# Mutating an antibody Fv against a bacterial dodecin domain-containing protein

A tryptophan on a β-strand marks one edge of the site studied here on a bacterial dodecin domain-containing protein. From there, a hydrophobic patch extends to a helix rich in acidic side chains. All structures and binding outcomes described here are computed rather than measured.

Target sequence: MSVARVTELTSSSKMSFEDAIENGIKRASETLENIEGAWVQDMKVTCKNGKIDEYRVNLKVTFVLR

Starting Fv: VH: QVHLVQSGAEVKKPGASVKVSCKASGYTFLQSTIHWVRQAPGQRLEWMGWIVPRAGVTRYSQKFQDRVTITRDTSASTAYMELSSLRSEDTAVYYCALIRFNTLIFTLDIWGQGTMVTVSS VL: DIVMTQSPDSLAVSLGERATINCKSSQNLFFEDYEKNYLAWYQQKPGQPPKLLFYWASTRFSGVPDRFSGSGSGTDFTLTISSLQAEDVAVYYCHQRRYSPLTFGGGTKVEIK

Computed backbone of the complex, before any changes:
């Protein structure tokens, strides 16, 4: 029997939403063990001069304790 | 059992437009990026662009920027690629493919069956 | 645009023999921040879509036979089939996703000698 926890984080990328998600997972893995998945809760862009500047995501990251 | 099912083959005249559909099933449509990739007969695969269905945000290859439009219908779990001002060199198989966010692979792992578009006068 | 160059263009190998496919990228695909090479390998048979074999250069996708291996880093990558089987006859493509636009190699057709 195992217990999983969910933590929420935000991350960004100038390249894409996929990269923003990947960055978020990479940073989470530096402090959390056994990451099983991520769920995208929200996606936003910021704009500069009418063009997309950053891709931002809000993630729920699932990881298993013990 | 993730599946991408594309619309059927099309024959078009130069100057016309084509719209190819890509219906997703077996997974959460809003937790993915949908990419469009084409392959002319005997040629390499060529990336056209992507859409993130949740946000409706697209990015296009500069080569296709002026002629391609990628859209989606979230209620139908379907993405669309429309290519306008068709030329004979647009004859190709058009694929949709996806990256699923929750797999942590971040690579195109599921592909549609392909849609042949033939442009001839 | 990142040019992906494969060699050879075609390869004939006897059943049970080793097949070696090379891929060279015009730019470094190793992203230090994530410690990953953004290189994938695909197999494509006539009339079928590409099938993923490897991602991050050397990570085997689920269901890919052990006779396949992916190696390399940076700009030089190799796909190896250690003991060619009849079902391995296909065209193989390398693919990079570190830079937009995403690009594919020209393909290597593998045939039985």
């Amino acid at each position: 029997m195992s217990v999983a926890r969910v933590t929420e984080l935000t991350s960004s990328s100038k390249m894409s939403f996929e990269d923003a998600i990947e960055n978020g997972i990479k940073r989470a893995s530096e402090t959390l063990e056994n990451i099983e998945g991520a769920w995208v809760q929200d996606m936003k862009v910021t704009c500069k001069n009418g063009k997309i500047d950053e891709y931002r995501v809000n993630l729920k990251v699932t990881f298993v304790l013990r | 059992q993730v599946h991408l099912v594309q619309s059927g083959a099309e024959v078009k005249k130069p100057g016309a437009s084509v719209k190819v559909s890509c219906k997703a099933s077996g997974y959460t449509f809003l937790q993915s990026t949908i990419h469009w990739v084409r392959q002319a007969p005997g040629q390499r695969l060529e990336w056209m662009g992507w859409i993130v269905p949740r946000a409706g945000v697209t990015r296009y290859s500069q080569k296709f920027q002026d002629r391609v439009t990628i859209t989606r219908d979230t209620s139908a779990s379907t993405a669309y690629m429309e290519l306008s001002s068709l030329r004979s060199e647009d004859t190709a198989v058009y694929y949709c493919a996806l990256i699923r966010f929750n797999t942590l692979i971040f690579t195109l792992d599921i592909w549609g069956q392909g849609t042949m578009v033939t442009v001839s006068s | 645009d990142i040019v992906m160059t494969q060699s050879p263009d075609s390869l004939a190998v006897s059943l049970g023999e080793r097949a070696t496919i090379n891929c060279k990228s015009s730019q470094n695909l190793f992203f230090e921040d994530y410690e990953k090479n953004y290189l994938a390998w695909y197999q494509q048979k006539p009339g079928q879509p590409p099938k993923l074999l490897f991602y991050w250069a050397s990570t085997r996708f689920s269901g890919v036979p052990d006779r396949f291996s992916g190696s390399g880093s940076g700009t030089d990558f190799t796909l190896t089939i250690s003991s060619l089987q009849a079902e391995d006859v296909a065209v193989y493509y390398c693919h990079q996703r570190r830079y937009s636009p995403l690009t594919f190699g020209g393909g290597t057709k593998v045939e039985i000698k």

Numbering runs sequentially along each chain, without an antibody numbering scheme. Binder residues are labelled heavy-chain or light-chain, and unlabelled residues belong to the target. The starting design is the first running best.

## 1. Heavy-chain T28M and V57F

Heavy-chain T28 in CDR-H1 rests against the tryptophan, W39, and heavy-chain V57 in CDR-H2 against F17. The T28M/V57F variant is predicted to bind less tightly than the running best and is set aside. No reliable pose emerges, so crowding by either larger side chain is only a conjecture.

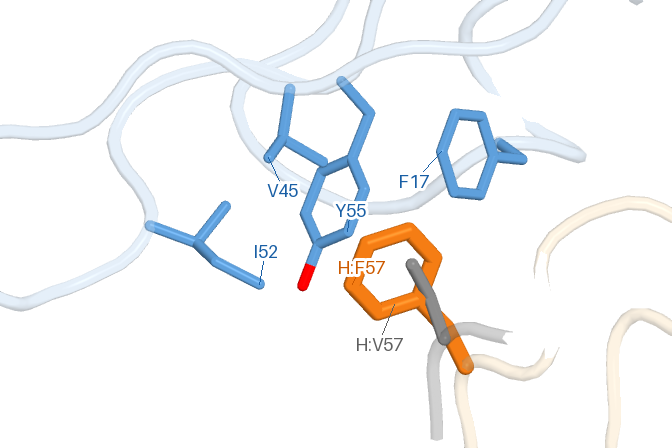
Heavy-chain V57F near F17, V45, I52 and Y55, with the old side chain gray, the new one orange and target residues blue. In every panel, a dashed line is a polar contact in that particular model; the text goes by what most predictions agree on, which may be fewer bonds.

## 2. Heavy-chain Q31M and I99R

Heavy-chain Q31 lies against W39 and V40 and hydrogen-bonds to the V40 backbone, while heavy-chain I99 in CDR-H3 contacts E18. Judged against the running best, the pair confers greatly diminished predicted binding and is dropped. The variant cannot be placed with confidence. Methionine lacks glutamine's hydrogen-bonding amide, and arginine may be too bulky despite its complementary charge.

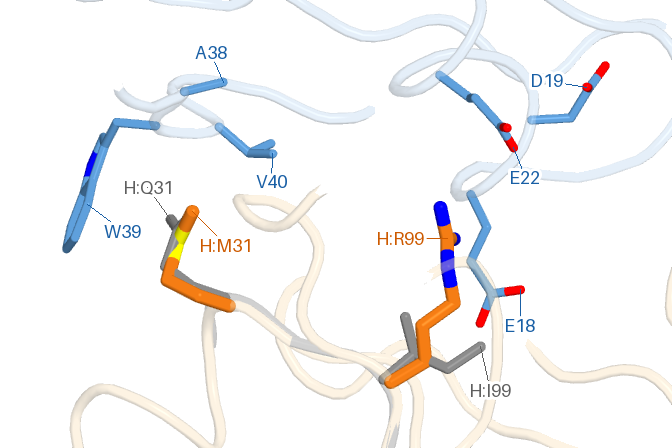
Heavy-chain Q31M and I99R, laid onto the earlier pose, with E18, D19, E22 and A38–V40.

## 3. Heavy-chain R54K

Heavy-chain R54 in CDR-H2 hydrogen-bonds to the Q41 backbone and leans on M43. The binder bearing R54K is predicted to engage the target more tightly and becomes the running best. Lysine keeps the M43 contact but loses the hydrogen bond, and heavy-chain W50 now meets S16. The slimmer side chain may let the loop settle more closely.

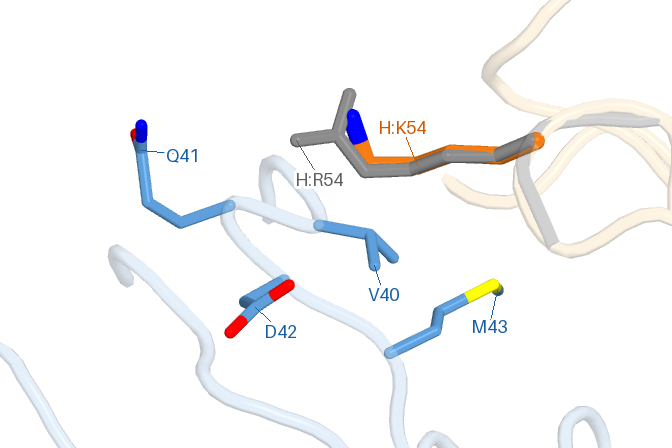
Heavy-chain R54K beside V40, Q41, D42 and M43.

## 4. Heavy-chain L104G and light-chain R97Y

Heavy-chain L104 covers I25 on the helix, and light-chain R97 in CDR-L3 forms a salt bridge with E22. Relative to the running best, predicted binding deteriorates sharply, and neither mutation is kept. There is no dependable pose, but losing either a hydrophobic contact or a charge pair could be costly.

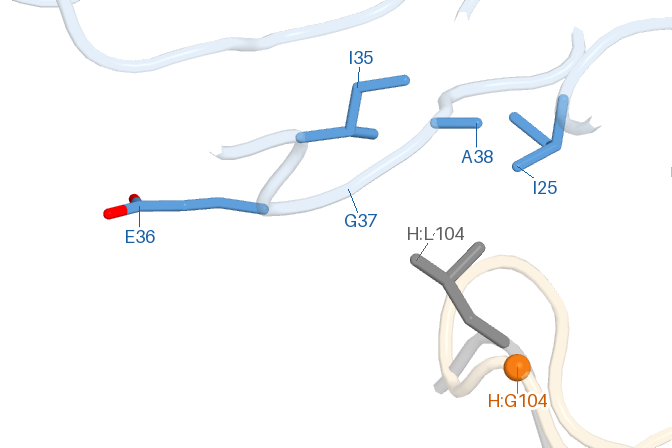
Heavy-chain L104G, laid onto the earlier pose, near I25 and I35–A38.

## 5. Heavy-chain I99V and light-chain Y38K

Heavy-chain I99 contacts E18, while light-chain Y38 in CDR-L1 lies against E22 and hydrogen-bonds to it. Together, I99V and Y38K improve predicted binding, and both are carried forward. Valine still contacts E18, and lysine forms salt bridges with D19 and E22. Light-chain W56 gains a hydrogen bond to E22, while heavy-chain T28 slips from W39. Positive charge plausibly suits this acidic helix, although the two mutations are not separated.

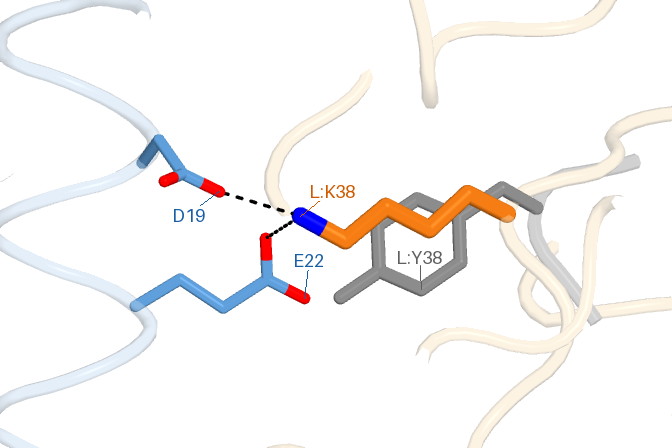
Light-chain Y38K with D19 and E22.

## 6. Heavy-chain F101W and light-chain F31R

Heavy-chain F101 in CDR-H3 sits against I21, V40 and M43, whereas light-chain F31 only grazes N23. The predicted outcome is no real change in binding, so the running best stands. Tryptophan keeps the same hydrophobic partners, and arginine pairs with D19 and hydrogen-bonds to N23. However, light-chain R97 switches from E22 to E18, and light-chain W56 loses its bond to E22. Gains and losses may cancel.

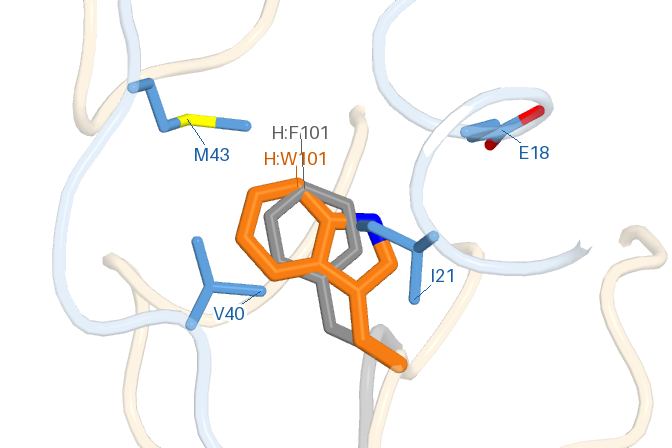
Heavy-chain F101W among E18, I21, V40 and M43.

## 7. Heavy-chain Q31W

Heavy-chain Q31 touches W39 and V40 and bonds to the V40 backbone. Taken alone, the Q31W variant is expected to bind far less tightly than the running best and is discarded. Tryptophan retains only the contact with V40, losing W39 and the hydrogen bond. Heavy-chain K54 also leaves V40 and heavy-chain A55 leaves M43, despite new contacts with K14 and E18 elsewhere. The bulky ring probably dislodges the binder from the strand.

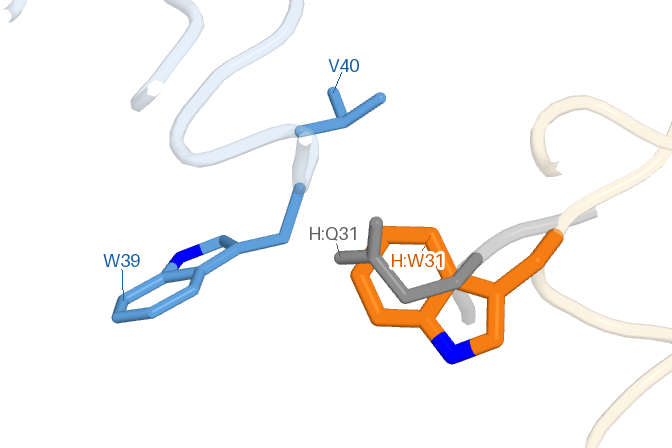
Heavy-chain Q31W beside W39 and V40.

## 8. Heavy-chain Q31N and F106L

Heavy-chain Q31 holds the strand at W39 and V40, and heavy-chain F106 in CDR-H3 rests on I21 and E22. Judged against the running best, the pair confers diminished predicted binding and is not retained. Leucine keeps both helix contacts, but asparagine scarcely reaches W39 or V40. Its amide, one methylene closer to the main chain, is probably too short to make the hydrogen bond.

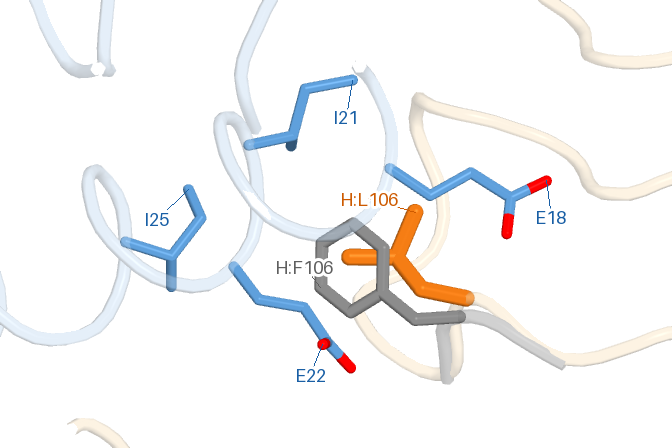
Heavy-chain F106L with E18, I21, E22 and I25.

## 9. Heavy-chain T28S

Heavy-chain T28 now only brushes W39. The binder bearing T28S is expected to engage the target about as tightly as the running best, which stays in place. Serine is equally peripheral, suggesting that threonine's methyl group contributes little.

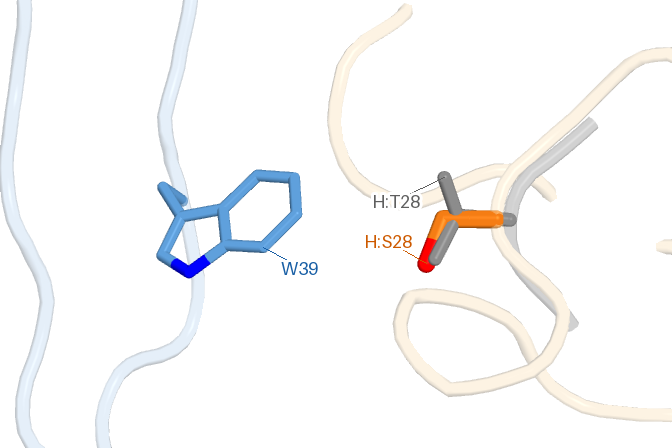
Heavy-chain T28S near W39.

## 10. Heavy-chain F106L and light-chain Y34S

Heavy-chain F106 contacts I21 and E22, and light-chain Y34 in CDR-L1 lies across E22 and K26. Relative to the running best, predicted binding improves, and both mutations are adopted. Leucine preserves its partners, serine touches only E22, and light-chain R97 gains a salt bridge with D19. Smaller side chains may let the helix approach more closely. F106L also appears in step 8, so its own contribution is unclear.

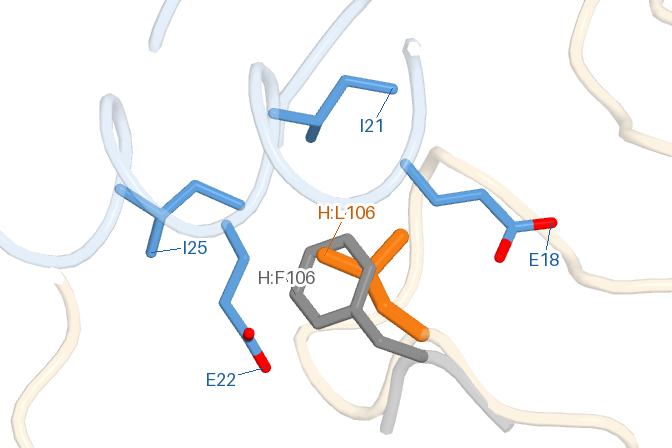
Heavy-chain F106L beside E18, I21, E22 and I25.

## 11. Heavy-chain A55G and light-chain E35D

Heavy-chain A55 nestles against F17 and M43. Light-chain E35 forms a salt bridge with K26, close to the like-charged E30. The two mutations weaken predicted binding and are left behind. Glycine makes no lasting contact, and aspartate touches K26 without the salt bridge. Either shortening could account for the loss, which a new contact between light-chain W56 and E22 does not offset.

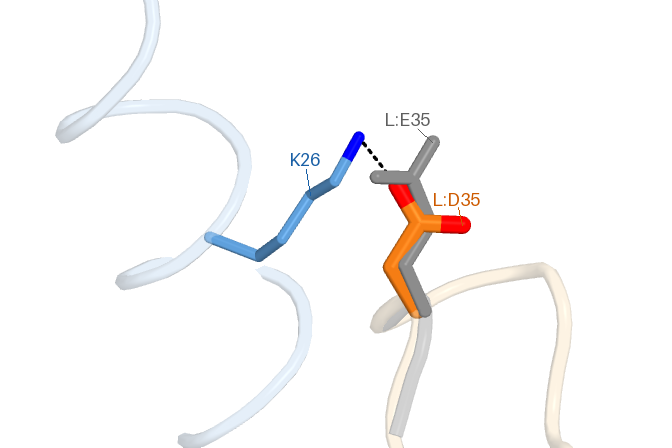
Light-chain E35D next to K26.

## 12. Heavy-chain T33S and light-chain F31N

Heavy-chain T33 touches and hydrogen-bonds to E18, while light-chain F31 skims N23. The outcome is a predicted gain in binding, making this the running best. Serine preserves the E18 interactions, and asparagine hydrogen-bonds to D19. Light-chain S34 gains a hydrogen bond to E22, although light-chain R97 loses its bridge to D19. Small polar groups appear to suit these carboxylates, but neither mutation can be credited alone.

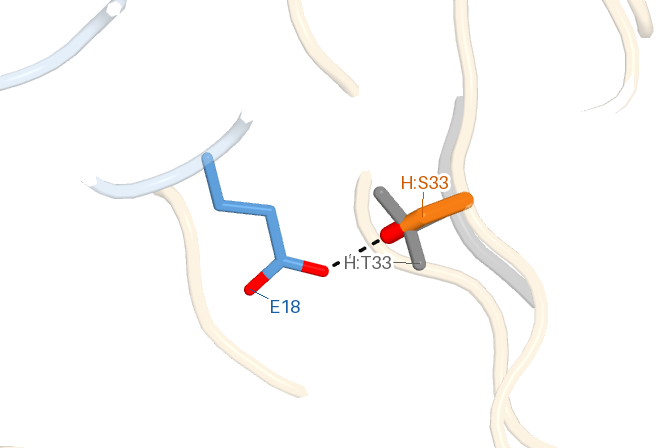
Heavy-chain T33S with E18.

## 13. Heavy-chain F101H and L106W

Heavy-chain F101 spans I21, V40 and M43, and heavy-chain L106 contacts I21 and E22. This variant is predicted to bind far less tightly than the running best and is set aside. Histidine no longer reaches M43, while tryptophan keeps leucine's partners. A smaller, more polar ring may cover the hydrophobic patch poorly, though the added bulk could also matter.

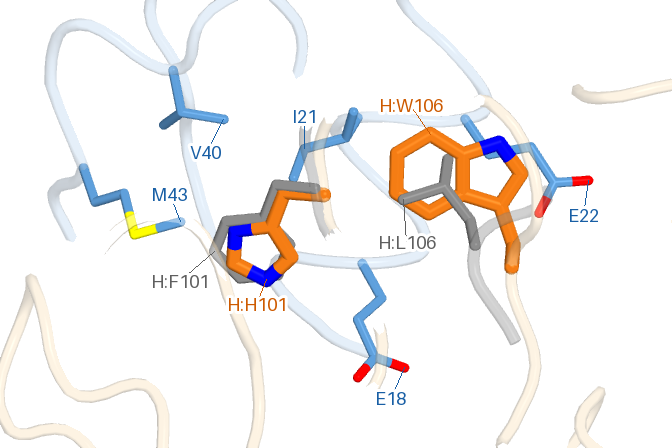
Heavy-chain F101H and L106W with E18, I21, E22, V40 and M43.

## 14. Heavy-chain F101Q and N102R

Heavy-chain F101 covers the hydrophobic patch, and heavy-chain N102 lightly touches G37 and A38. Judged against the running best, the pair confers greatly diminished predicted binding and is dropped. Glutamine keeps I21 and V40 but loses M43, and arginine lies against W39. That added contact seemingly cannot compensate for a polar amide among nonpolar residues.

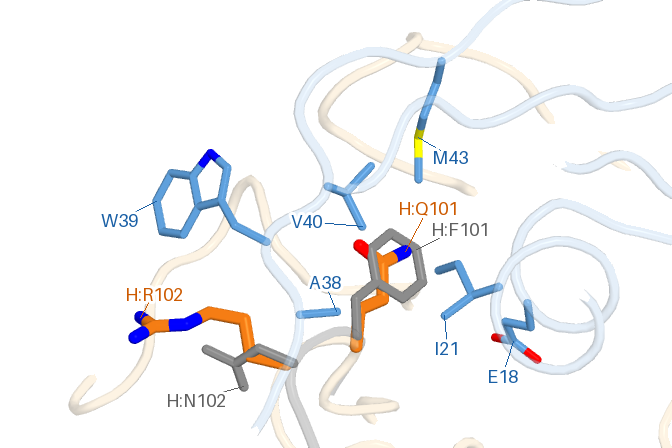
Heavy-chain F101Q and N102R with E18, I21, A38–V40 and M43.

## 15. Heavy-chain V99G and F101Q

Heavy-chain V99 contacts E18, and heavy-chain F101 contacts I21, V40 and M43. The binder bearing both mutations is predicted to engage the target much less tightly, so the running best remains. No trustworthy pose results. Both mutations remove hydrophobic surface, and glycine may also loosen CDR-H3.

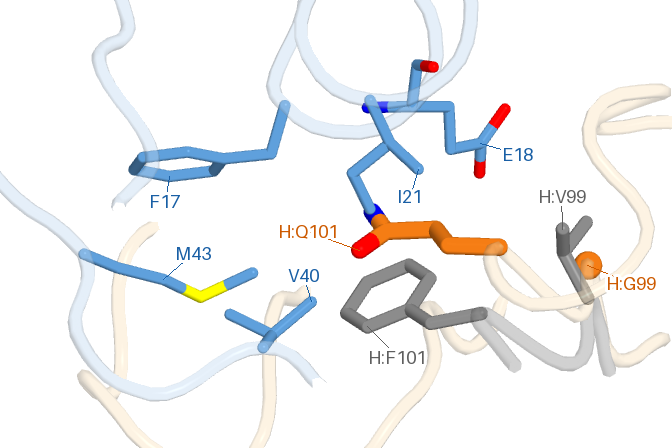
Heavy-chain V99G and F101Q, laid onto the earlier pose, with F17, E18, I21, V40 and M43.

## 16. Heavy-chain F101E and light-chain D33E

Heavy-chain F101 occupies the same patch, and light-chain D33 is in marginal contact with N23 and K26. Relative to the running best, predicted binding deteriorates greatly, and the pair is discarded. Heavy-chain E101 retains only I21, while light-chain E33 settles against N23. A carboxylate on a nonpolar surface near the acidic E18 is the likelier cause.

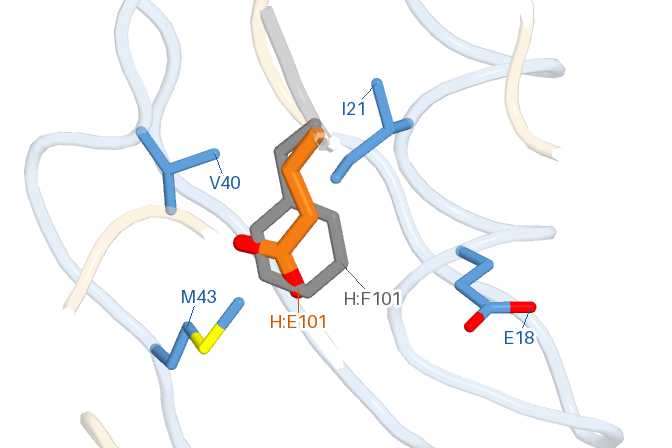
Heavy-chain F101E among E18, I21, V40 and M43.

## The resulting design and what the target favors

The overall best comes from step 12. It carries heavy-chain T33S, R54K, I99V and F106L, and light-chain F31N, Y34S and Y38K. It is predicted to bind far better than the start, with a confidently modelled interface.

Final Fv: VH: QVHLVQSGAEVKKPGASVKVSCKASGYTFLQSSIHWVRQAPGQRLEWMGWIVPKAGVTRYSQKFQDRVTITRDTSASTAYMELSSLRSEDTAVYYCALVRFNTLILTLDIWGQGTMVTVSS VL: DIVMTQSPDSLAVSLGERATINCKSSQNLFNEDSEKNKLAWYQQKPGQPPKLLFYWASTRFSGVPDRFSGSGSGTDFTLTISSLQAEDVAVYYCHQRRYSPLTFGGGTKVEIK

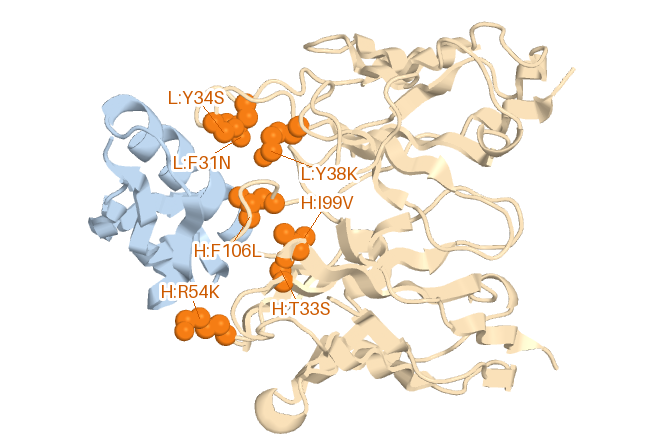
The whole final complex, with the target pale blue, the binder pale orange and side chains that differ from the start as orange spheres.

The predictions favor a large, nonpolar aromatic at heavy-chain 101 over I21, V40 and M43. Around it, the best design has compact hydrophobic residues at heavy-chain 52, 55 and 57 against F17, and leucines at heavy-chain 104 and 106 against I25 and I21. Along the strand, glutamine is favored at heavy-chain 31 to reach the V40 backbone, and lysine over arginine at heavy-chain 54.

For the acidic E18, D19 and E22, the predictions favor positive charges at light-chain 38 and 97, supported by hydrogen-bond donors at heavy-chain 33 and 35 and light-chain 31 and 34. Glutamate at light-chain 35 is long enough to pair with K26.

The predictions disfavor tryptophan at heavy-chain 31. With less certainty, because these mutations come in pairs, they also disfavor other replacements there, polar or charged residues at heavy-chain 101, and glycine in place of a hydrophobic contact.